# Reshaping a minibinder against a HIT domain-containing protein

Our target was a HIT domain-containing protein from Chloroflexota: MCNDPMFTEEGSGHPQVIARLDVSKAILNRDWQFFKGSTILVFQDHMKELHHLSTEMQHRFVDDAARMAAALEKTFPDIKLNHGLFGNTEPHLHWHMILRRETDPSPRTTIWEADFPNVPQSDEDFRSLAAEIRRNL

We started from this 90-residue minibinder: SSPEEQAAELAELEEIFRAFLEVFGEFLEALKNGEDVTELYNALKQYFYQFAQAYDAIPEKTPAKRRVLYRMRAAYQRAMKLYKAWKRAQ

Here is the predicted structure of the unmutated complex.
């Protein structure tokens, strides 16, 4: 995550990048676009856990998440956001926002149990979607 | 949106659901006959995704459109359960 151009200053023009927020970068999640608009916030520093941050940085990161969540709801009506901080595979602190809808085939389970199709997206698809969301920040 | 746009949106959802039901019938027959249903199940999954994309793109979710969604989703949920059971029996 830390060395991927998409998550660095040099990668800010990447198609999946929605925006730079206060202490994080908002990025469309390539793997979860059956839940169209699903996003991750990547914390700016190499930290592993929310509770390892200073109180000030905790508040600023949560404010980023709340601002992003509001923008997603404005862009996509009738969603239910599922929020998650995991880190079992990628330890760099990041916040998942998954946009569940009425079309969810398994609405009463976690998204990890849902059998959903892969949704291929082009760079242009990502740019268009990112721009749509960005307009509501 | 206009009555014409509303009718076209509903018609698209119904068309996808009709195509899904045709494959679902083949899927059920293949299961009854003990055939490998993997390709049929994958087709059902693709029709469900096509339906979900069309539905999610509609700005106004009317009761008529929701009724098609509920039927489509219920049918797909049944297909998922049947496929899982078939896989375990292999």
């Amino acid at each position: 995550m830390c060395n991927d151009p998409m998550f660095t200053e040099e990668g800010s023009g990447h198609p999946q990048v929605i925006a730079r927020l206060d202490v994080s970068k908002a990025i469309l999640n390539r793997d979860w676009q059956f839940f169209k608009g699903s996003t991750i916030l990547v914390f700016q520093d190499h930290m592993k856990e929310l509770h390892h941050l200073s109180t000030e940085m905790q508040h600023r990161f949560v404010d980023d998440a709340a601002r992003m969540a509001a923008a997603l709801e404005k862009t996509f009506p009738d969603i239910k956001l599922n929020h998650g901080l995991f880190g079992n595979t990628e330890p760099h602190l990041h916040w998942h926002m998954i946009l569940r809808r009425e079309t969810d085939p398994s609405p009463r389970t976690t998204i990890w149990e849902a059998d959903f199709p892969n949704v291929p997206q082009s760079d242009e698809d990502f740019r268009s979607l990112a721009a749509e969301i960005r307009r509501n920040l | 949106s206009s009555p014409e746009e509303q009718a076209a949106e509903l018609a698209e959802l119904e068309e996808i659901f009709r195509a899904f039901l045709e494959v679902f019938g083949e899927f059920l027959e293949a299961l009854k006959n003990g055939e490998d249903v993997t390709e049929l199940y994958n087709a059902l999954k693709q029709y469900f995704y096509q339906f979900a994309q069309a539905y999610d793109a509609i700005p106004e979710k009317t009761p008529a459109k929701r009724r098609v969604l509920y039927r489509m989703r219920a049918a797909y949920q049944r297909a998922m359960k049947l496929y899982k059971a078939w896989k375990r029996a292999q």

The site lay in the target's loops: Phe34, the stretch from Arg101 to Pro105, and a patch around Asp115 and Pro117. The binder met it with helices 2 and 3. All structures and effects on binding here were computed, and none has been tested experimentally.

A script chose the substitutions, always in the binder. Each candidate was built on, and compared with, the best design so far, which we'll call the working design.

## The face against target Glu102 and Thr103

For predicted binding, our first candidate, p.Asp56Trp + p.Tyr76Arg, was very harmful. Asp56 had hydrogen-bonded to target Thr103, and Tyr76 had rested on target Pro105. The model could not place the variant reliably, so crowding by tryptophan is only a guess.

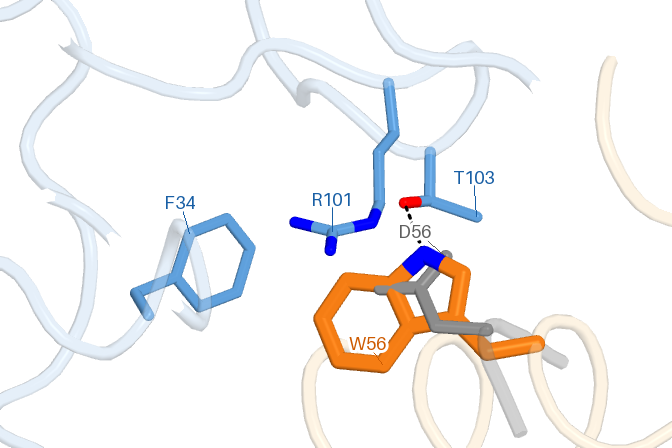
Here is p.Asp56Trp near target Phe34, Arg101 and Thr103, with the old side chain gray, the new one orange and target residues blue. The close-ups each come from a single predicted structure, whose polar contacts are dashed; the description keeps to bonds found in a majority of the models.

With the working design as the baseline, p.Tyr55Gly + p.Arg66Glu sharply lowered predicted affinity. Tyr55 had hydrogen-bonded to target Glu102, and Arg66 had formed a salt bridge with it. No dependable pose emerged, but deleting a ring and setting acid against acid could both have hurt.

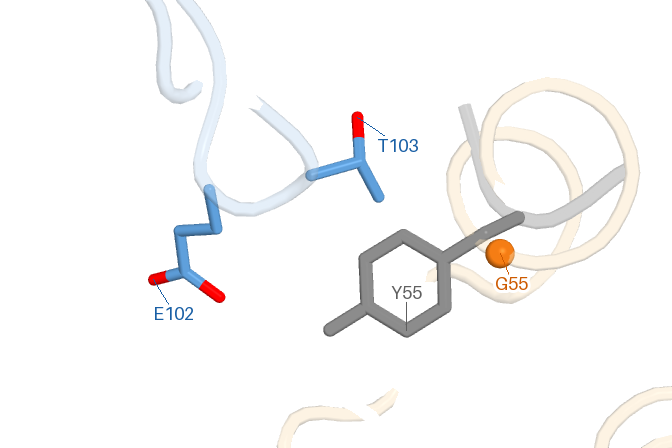
This is p.Tyr55Gly beside target Glu102 and Thr103.

Against the target, the p.Tyr41Pro + p.Leu69Phe form performed far worse in the model. Tyr41 had hydrogen-bonded to target Asp115, while Leu69 had nestled against target Glu102 and Thr103. The pose was uncertain; proline may have disrupted helix 2, or phenylalanine may have been too bulky.

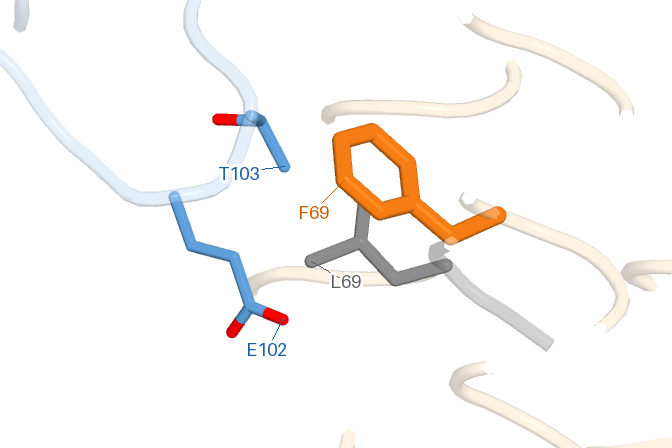
We see p.Leu69Phe with target Glu102 and Thr103.

By the model's reckoning, p.Phe48Leu + p.Leu69His was a much weaker binder. Phe48 had spanned target Phe34 and Pro105. Shrinking it while making position 69 more polar plausibly weakened the nonpolar packing, though we had no trustworthy complex to inspect.

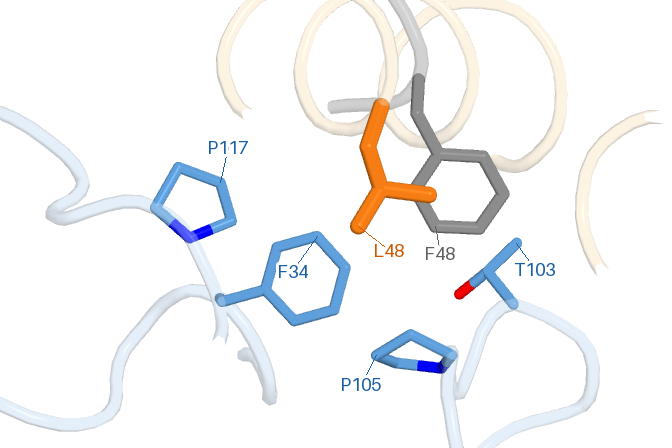
Position 48 carries p.Phe48Leu near target Phe34, Thr103, Pro105 and Pro117.

Introducing p.Leu69Glu + p.Met80Lys was predicted to lower binding drastically. Charges replaced nonpolar side chains that had touched target Glu102, Thr103 and Pro105. Burying charge is costly, which may be why the model again found no convincing pose.

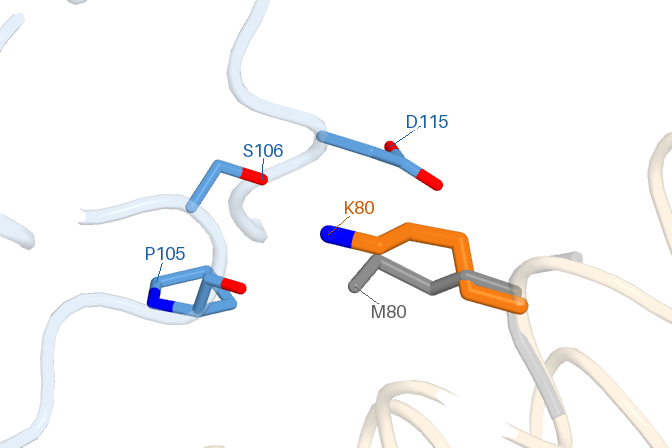
With the variant laid onto the earlier design's pose, p.Met80Lys appears near target Pro105, Ser106 and Asp115.

## The rim and the aromatic center

For predicted binding, p.Lys65Met + p.Ala85Glu was essentially inconsequential. Neither helix 3 position touched the target consistently, before or after. Binder Arg66 lost its packing against target Glu102 at no evident cost, and we kept the starting sequence.

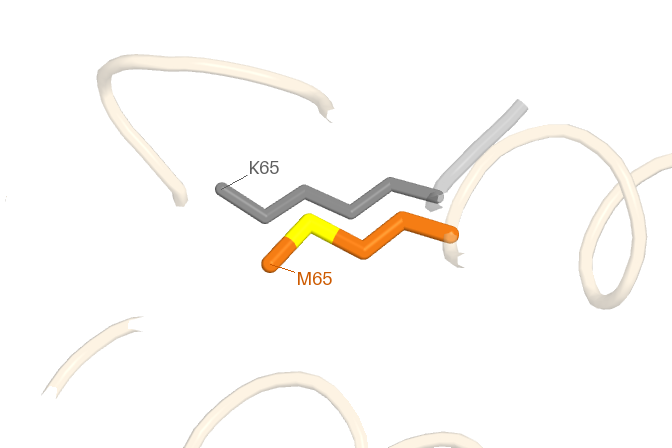
Around p.Lys65Met, no target residue is close enough to be drawn.

Relative to the working design, p.Phe48Met + p.Leu69Ile + p.Arg73Ile lowered predicted affinity. Met48 still reached target Phe34, and Ile69 kept leucine's partners. But Ile73 could not replace arginine's hydrogen bond to the target Glu102 backbone, and binder Asp56 lost its bond to target Thr103. Those polar losses may explain the drop.

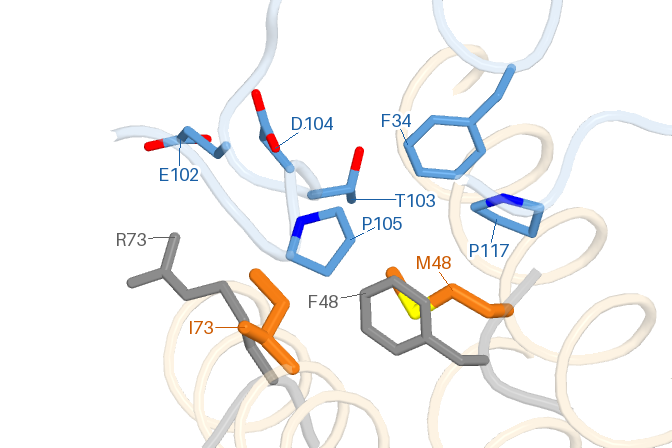
Both p.Phe48Met and p.Arg73Ile appear with target Phe34, Glu102, Thr103 and Pro105.

The p.Tyr55Val + p.Tyr76His form performed worse than the working design in the model. His76 stayed on target Pro105, but Val55 touched only target Thr103, giving up Glu102. Contacts also shifted around target Asp115. Valine was perhaps too short for this spot.

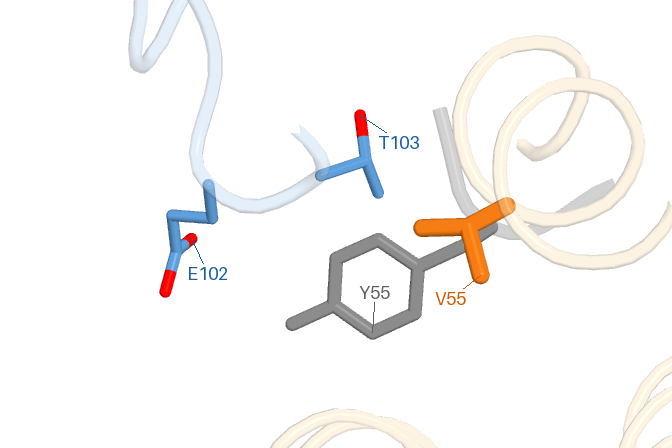
Here p.Tyr55Val faces target Glu102 and Thr103.

By the model's reckoning, p.Phe48Tyr + p.Asp56Asn was a stronger binder. Tyr48 stayed against target Pro105 and added a hydrogen bond to the target Thr103 backbone, which phenylalanine's ring cannot make. Asn56 kept aspartate's bond to that threonine and now packed against it too. Either could have helped, and both entered the working design.

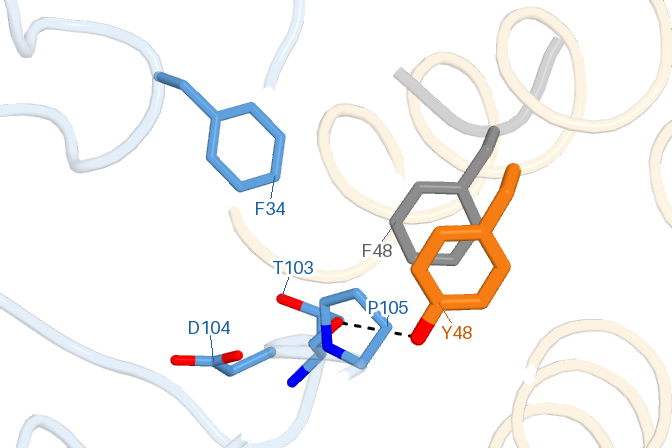
This view shows p.Phe48Tyr among target Phe34, Thr103, Asp104 and Pro105.

Introducing p.Gln46Tyr + p.Leu69Asn + p.Arg73Ala was expected to lower binding severely. Gln46 had only grazed target Pro117, whereas Leu69 and Arg73 had both engaged target Glu102. Losing their packing and hydrogen bonding seems the likelier cause, although the pose was unreliable.

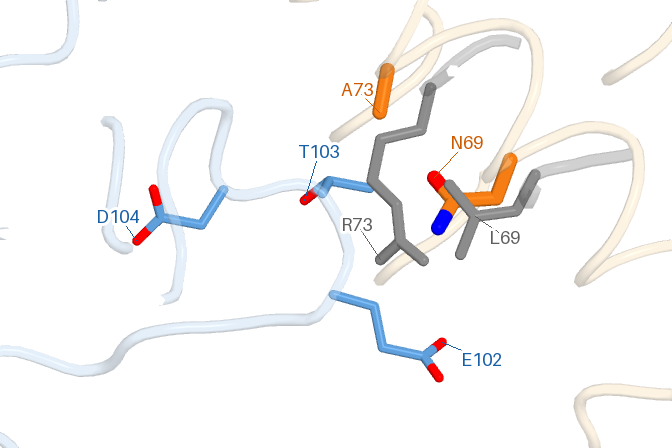
We see p.Leu69Asn and p.Arg73Ala by target Glu102, Thr103 and Asp104.

## Helix 2, from target Pro117 to Arg101

For predicted binding, p.Tyr49Ser + p.Tyr55Phe was beneficial. Ser49 still touched target Pro117 but no longer Phe34. Phe55 kept the packing against target Glu102 and Thr103 without tyrosine's hydrogen bond. These contacts don't explain the gain, but both substitutions went forward.

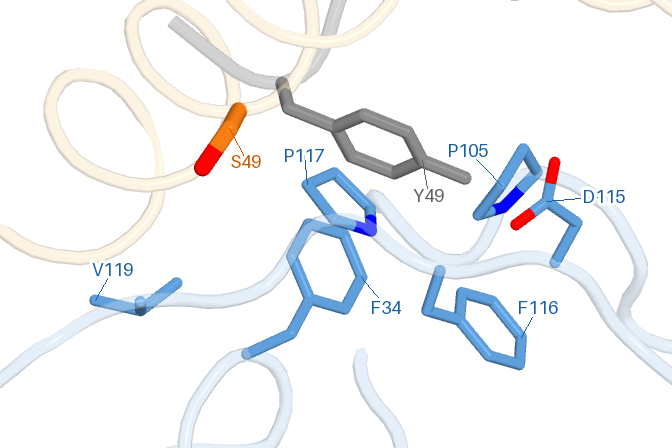
Here is p.Tyr49Ser near target Phe34, Pro117 and Val119.

From that new baseline, p.Lys45Glu + p.Ser49Val + p.Arg71Lys raised predicted affinity. Val49 added nonpolar contact with target Val119. Glu45 stayed on target Pro117 but gave up the salt bridge to target Asp115, which binder Lys84 took over. Binder Lys61 also paired with target Asp78, while position 71 stayed off the interface. The benefit may have come from this wider rearrangement, and the candidate became the working design.

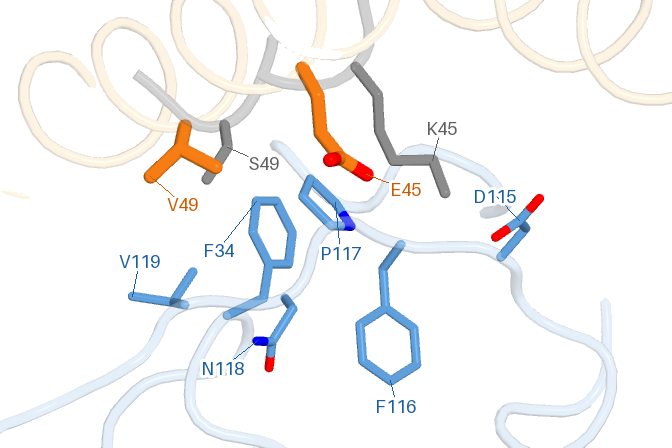
Both p.Ser49Val and p.Lys45Glu appear by target Asp115, Pro117 and Val119.

Against the target, the p.Tyr48Phe + p.Phe55Tyr form performed worse in the model. Tyr55 regained its hydrogen bond to target Glu102, while Phe48 lost the one to the target Thr103 backbone. Notice the suggestion here: a hydroxyl seemed more useful at 48 than at 55.

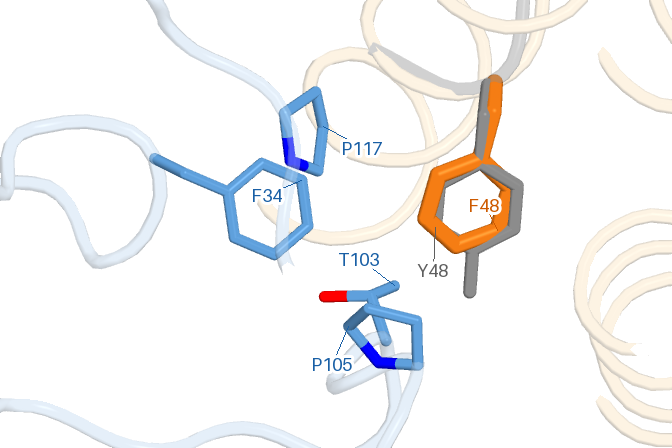
This is p.Tyr48Phe with target Phe34, Thr103, Pro105 and Pro117.

By the model's reckoning, p.Asn56Tyr + p.Gln77His was a far weaker binder. His77 preserved glutamine's hydrogen bond to the target Pro105 backbone. Tyr56, however, lost the bond to target Thr103, and binder Lys61 parted from target Asp78. A ring at 56 may have fitted poorly.

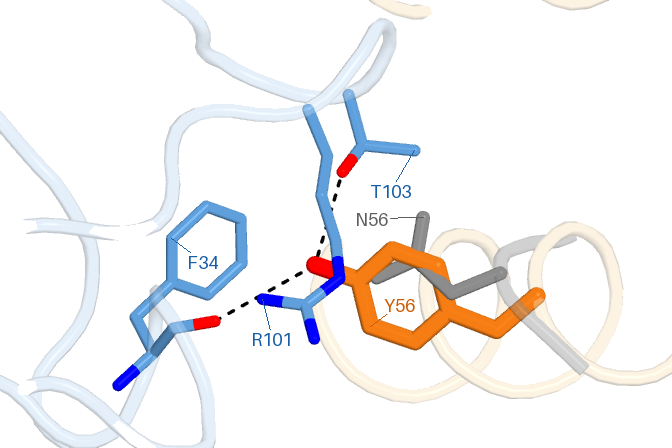
Position 56 carries p.Asn56Tyr near target Phe34, Arg101 and Thr103.

## Helix 3 and its neighbors

Introducing p.Pro59Ile + p.Arg66Asn + p.Gln77Asp was predicted to lower binding steeply. Ile59 lost proline's faint touch on target Asp78. Probably more important, Asn66 could not form the salt bridge to target Glu102, and the shorter Asp77 had no donor for the target Pro105 backbone.

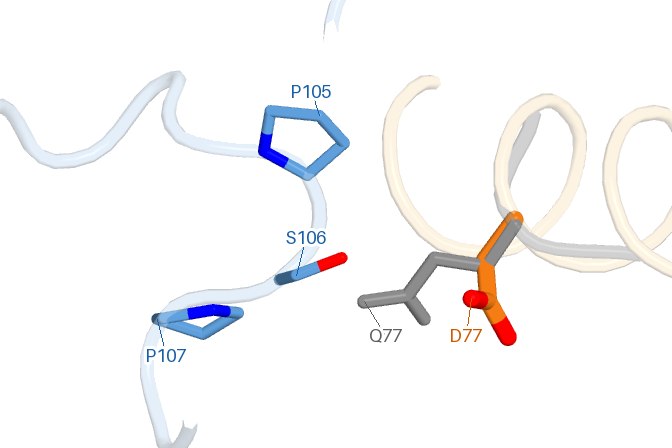
Here p.Gln77Asp sits near target Pro105, Ser106 and Pro107.

For predicted binding, p.Leu69His + p.Lys84His was very harmful. His69 kept leucine's partners and even hydrogen-bonded to the target Glu102 backbone. His84 reduced the salt bridge with target Asp115 to a hydrogen bond, and binder Lys61 lost target Asp78. The new bonds apparently could not offset weaker charge pairing or a more polar position 69.

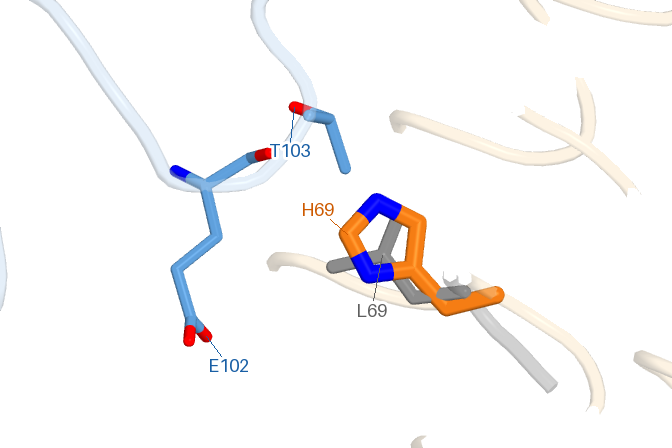
We see p.Leu69His against target Glu102 and Thr103.

With the working design as the baseline, p.Arg66Phe + p.Arg73Lys lowered predicted affinity. Lys73 reproduced arginine's contacts. Phe66 lay against target Glu102 but could not pair with its charge, and binder Phe55 lost touch with that glutamate. The missing salt bridge was the natural suspect.

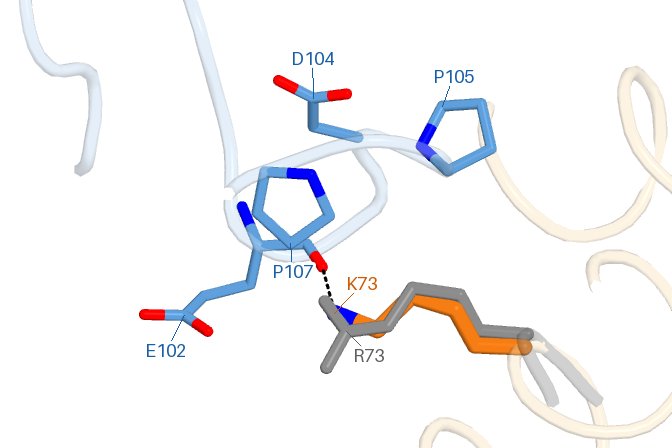
This view shows p.Arg73Lys with target Glu102, Asp104, Pro105 and Pro107.

The p.Glu22Ala + p.Glu45Lys + p.Tyr48Phe form performed worse in the model. Position 22, on helix 1, stayed clear of the target. Lys45 reclaimed target Asp115, but the salt bridges from binder Lys84 and Lys61 disappeared, and Phe48 again lacked the bond to target Thr103. Either interface change could have been responsible.

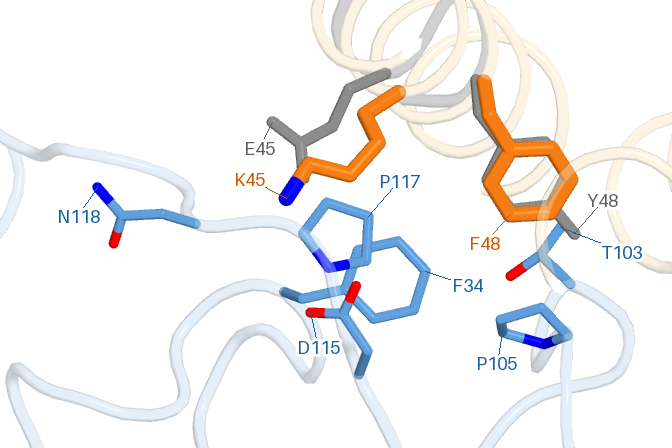
Both p.Tyr48Phe and p.Glu45Lys appear among target Phe34, Thr103, Asp115 and Pro117.

By the model's reckoning, p.Asn56Trp + p.Tyr76Phe + p.Gln77Phe was a much weaker binder. Trp56 still hydrogen-bonded to target Thr103, and Phe76 still covered target Pro105 and Pro117. Phe77 traded its bond to the target Pro105 backbone for contact with Ser106, and binder Lys61 lost target Asp78. Those losses, or bulk at 56, may have been the cause.

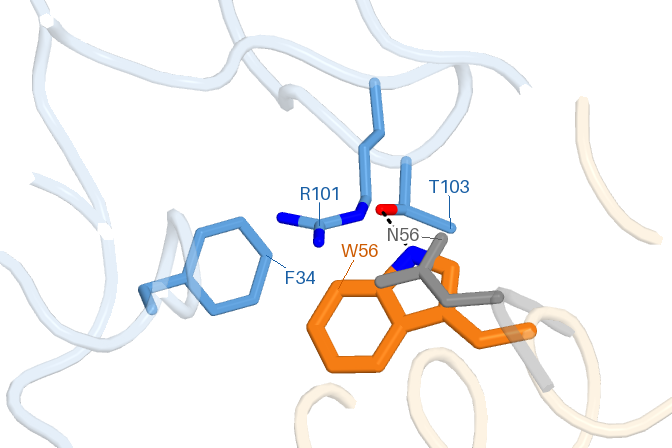
Here is p.Asn56Trp beside target Phe34, Arg101 and Thr103.

## What this target wants

The best design overall carried p.Lys45Glu + p.Phe48Tyr + p.Tyr49Val + p.Tyr55Phe + p.Asp56Asn + p.Arg71Lys. It was predicted to bind far better than the start, with a confidently modeled interface.

Its sequence was: SSPEEQAAELAELEEIFRAFLEVFGEFLEALKNGEDVTELYNALEQYYVQFAQAFNAIPEKTPAKRRVLYKMRAAYQRAMKLYKAWKRAQ

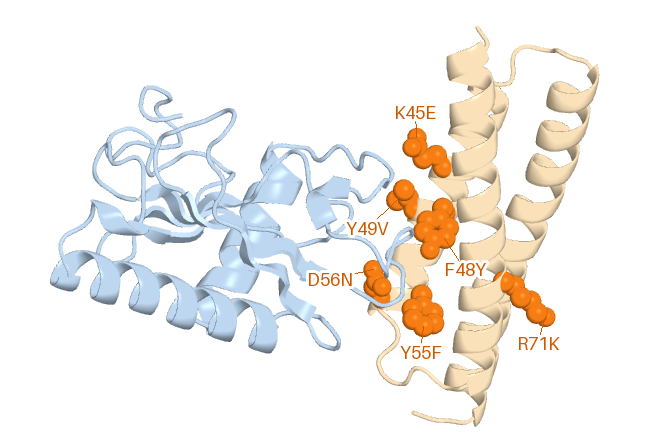
The whole final complex shows the target in pale blue, the binder in pale orange and the side chains that differ from the start as orange spheres.

So what did the predictions favor? Substitutions always came in groups, so each preference is an inference. At the center, they favored nonpolar packing around target Phe34, Glu102 and Thr103, from binder Tyr48, Ala52, Phe55 and Leu69. Binder Tyr76 and Met80 covered target Pro105, and a compact Val49 met target Pro117 and Val119.

They also favored hydrogen bonds along that central loop: binder Tyr48 and Asn56 to target Thr103, and binder Arg73 and Gln77 to the target backbone at Glu102 and Pro105. Positive charges suited the target's acids, with binder Arg66 on Glu102, Lys61 on Asp78 and Lys84 on Asp115, the last two pairings appearing alongside binder Glu45.

The predictions argued against large rings at binder position 56, small side chains at 55, losing the hydroxyl at 48 or the positive charge at 66, and removing the donor at 73 or 77. Finally, they favored leaving binder Leu69 alone: every candidate that replaced it fared worse.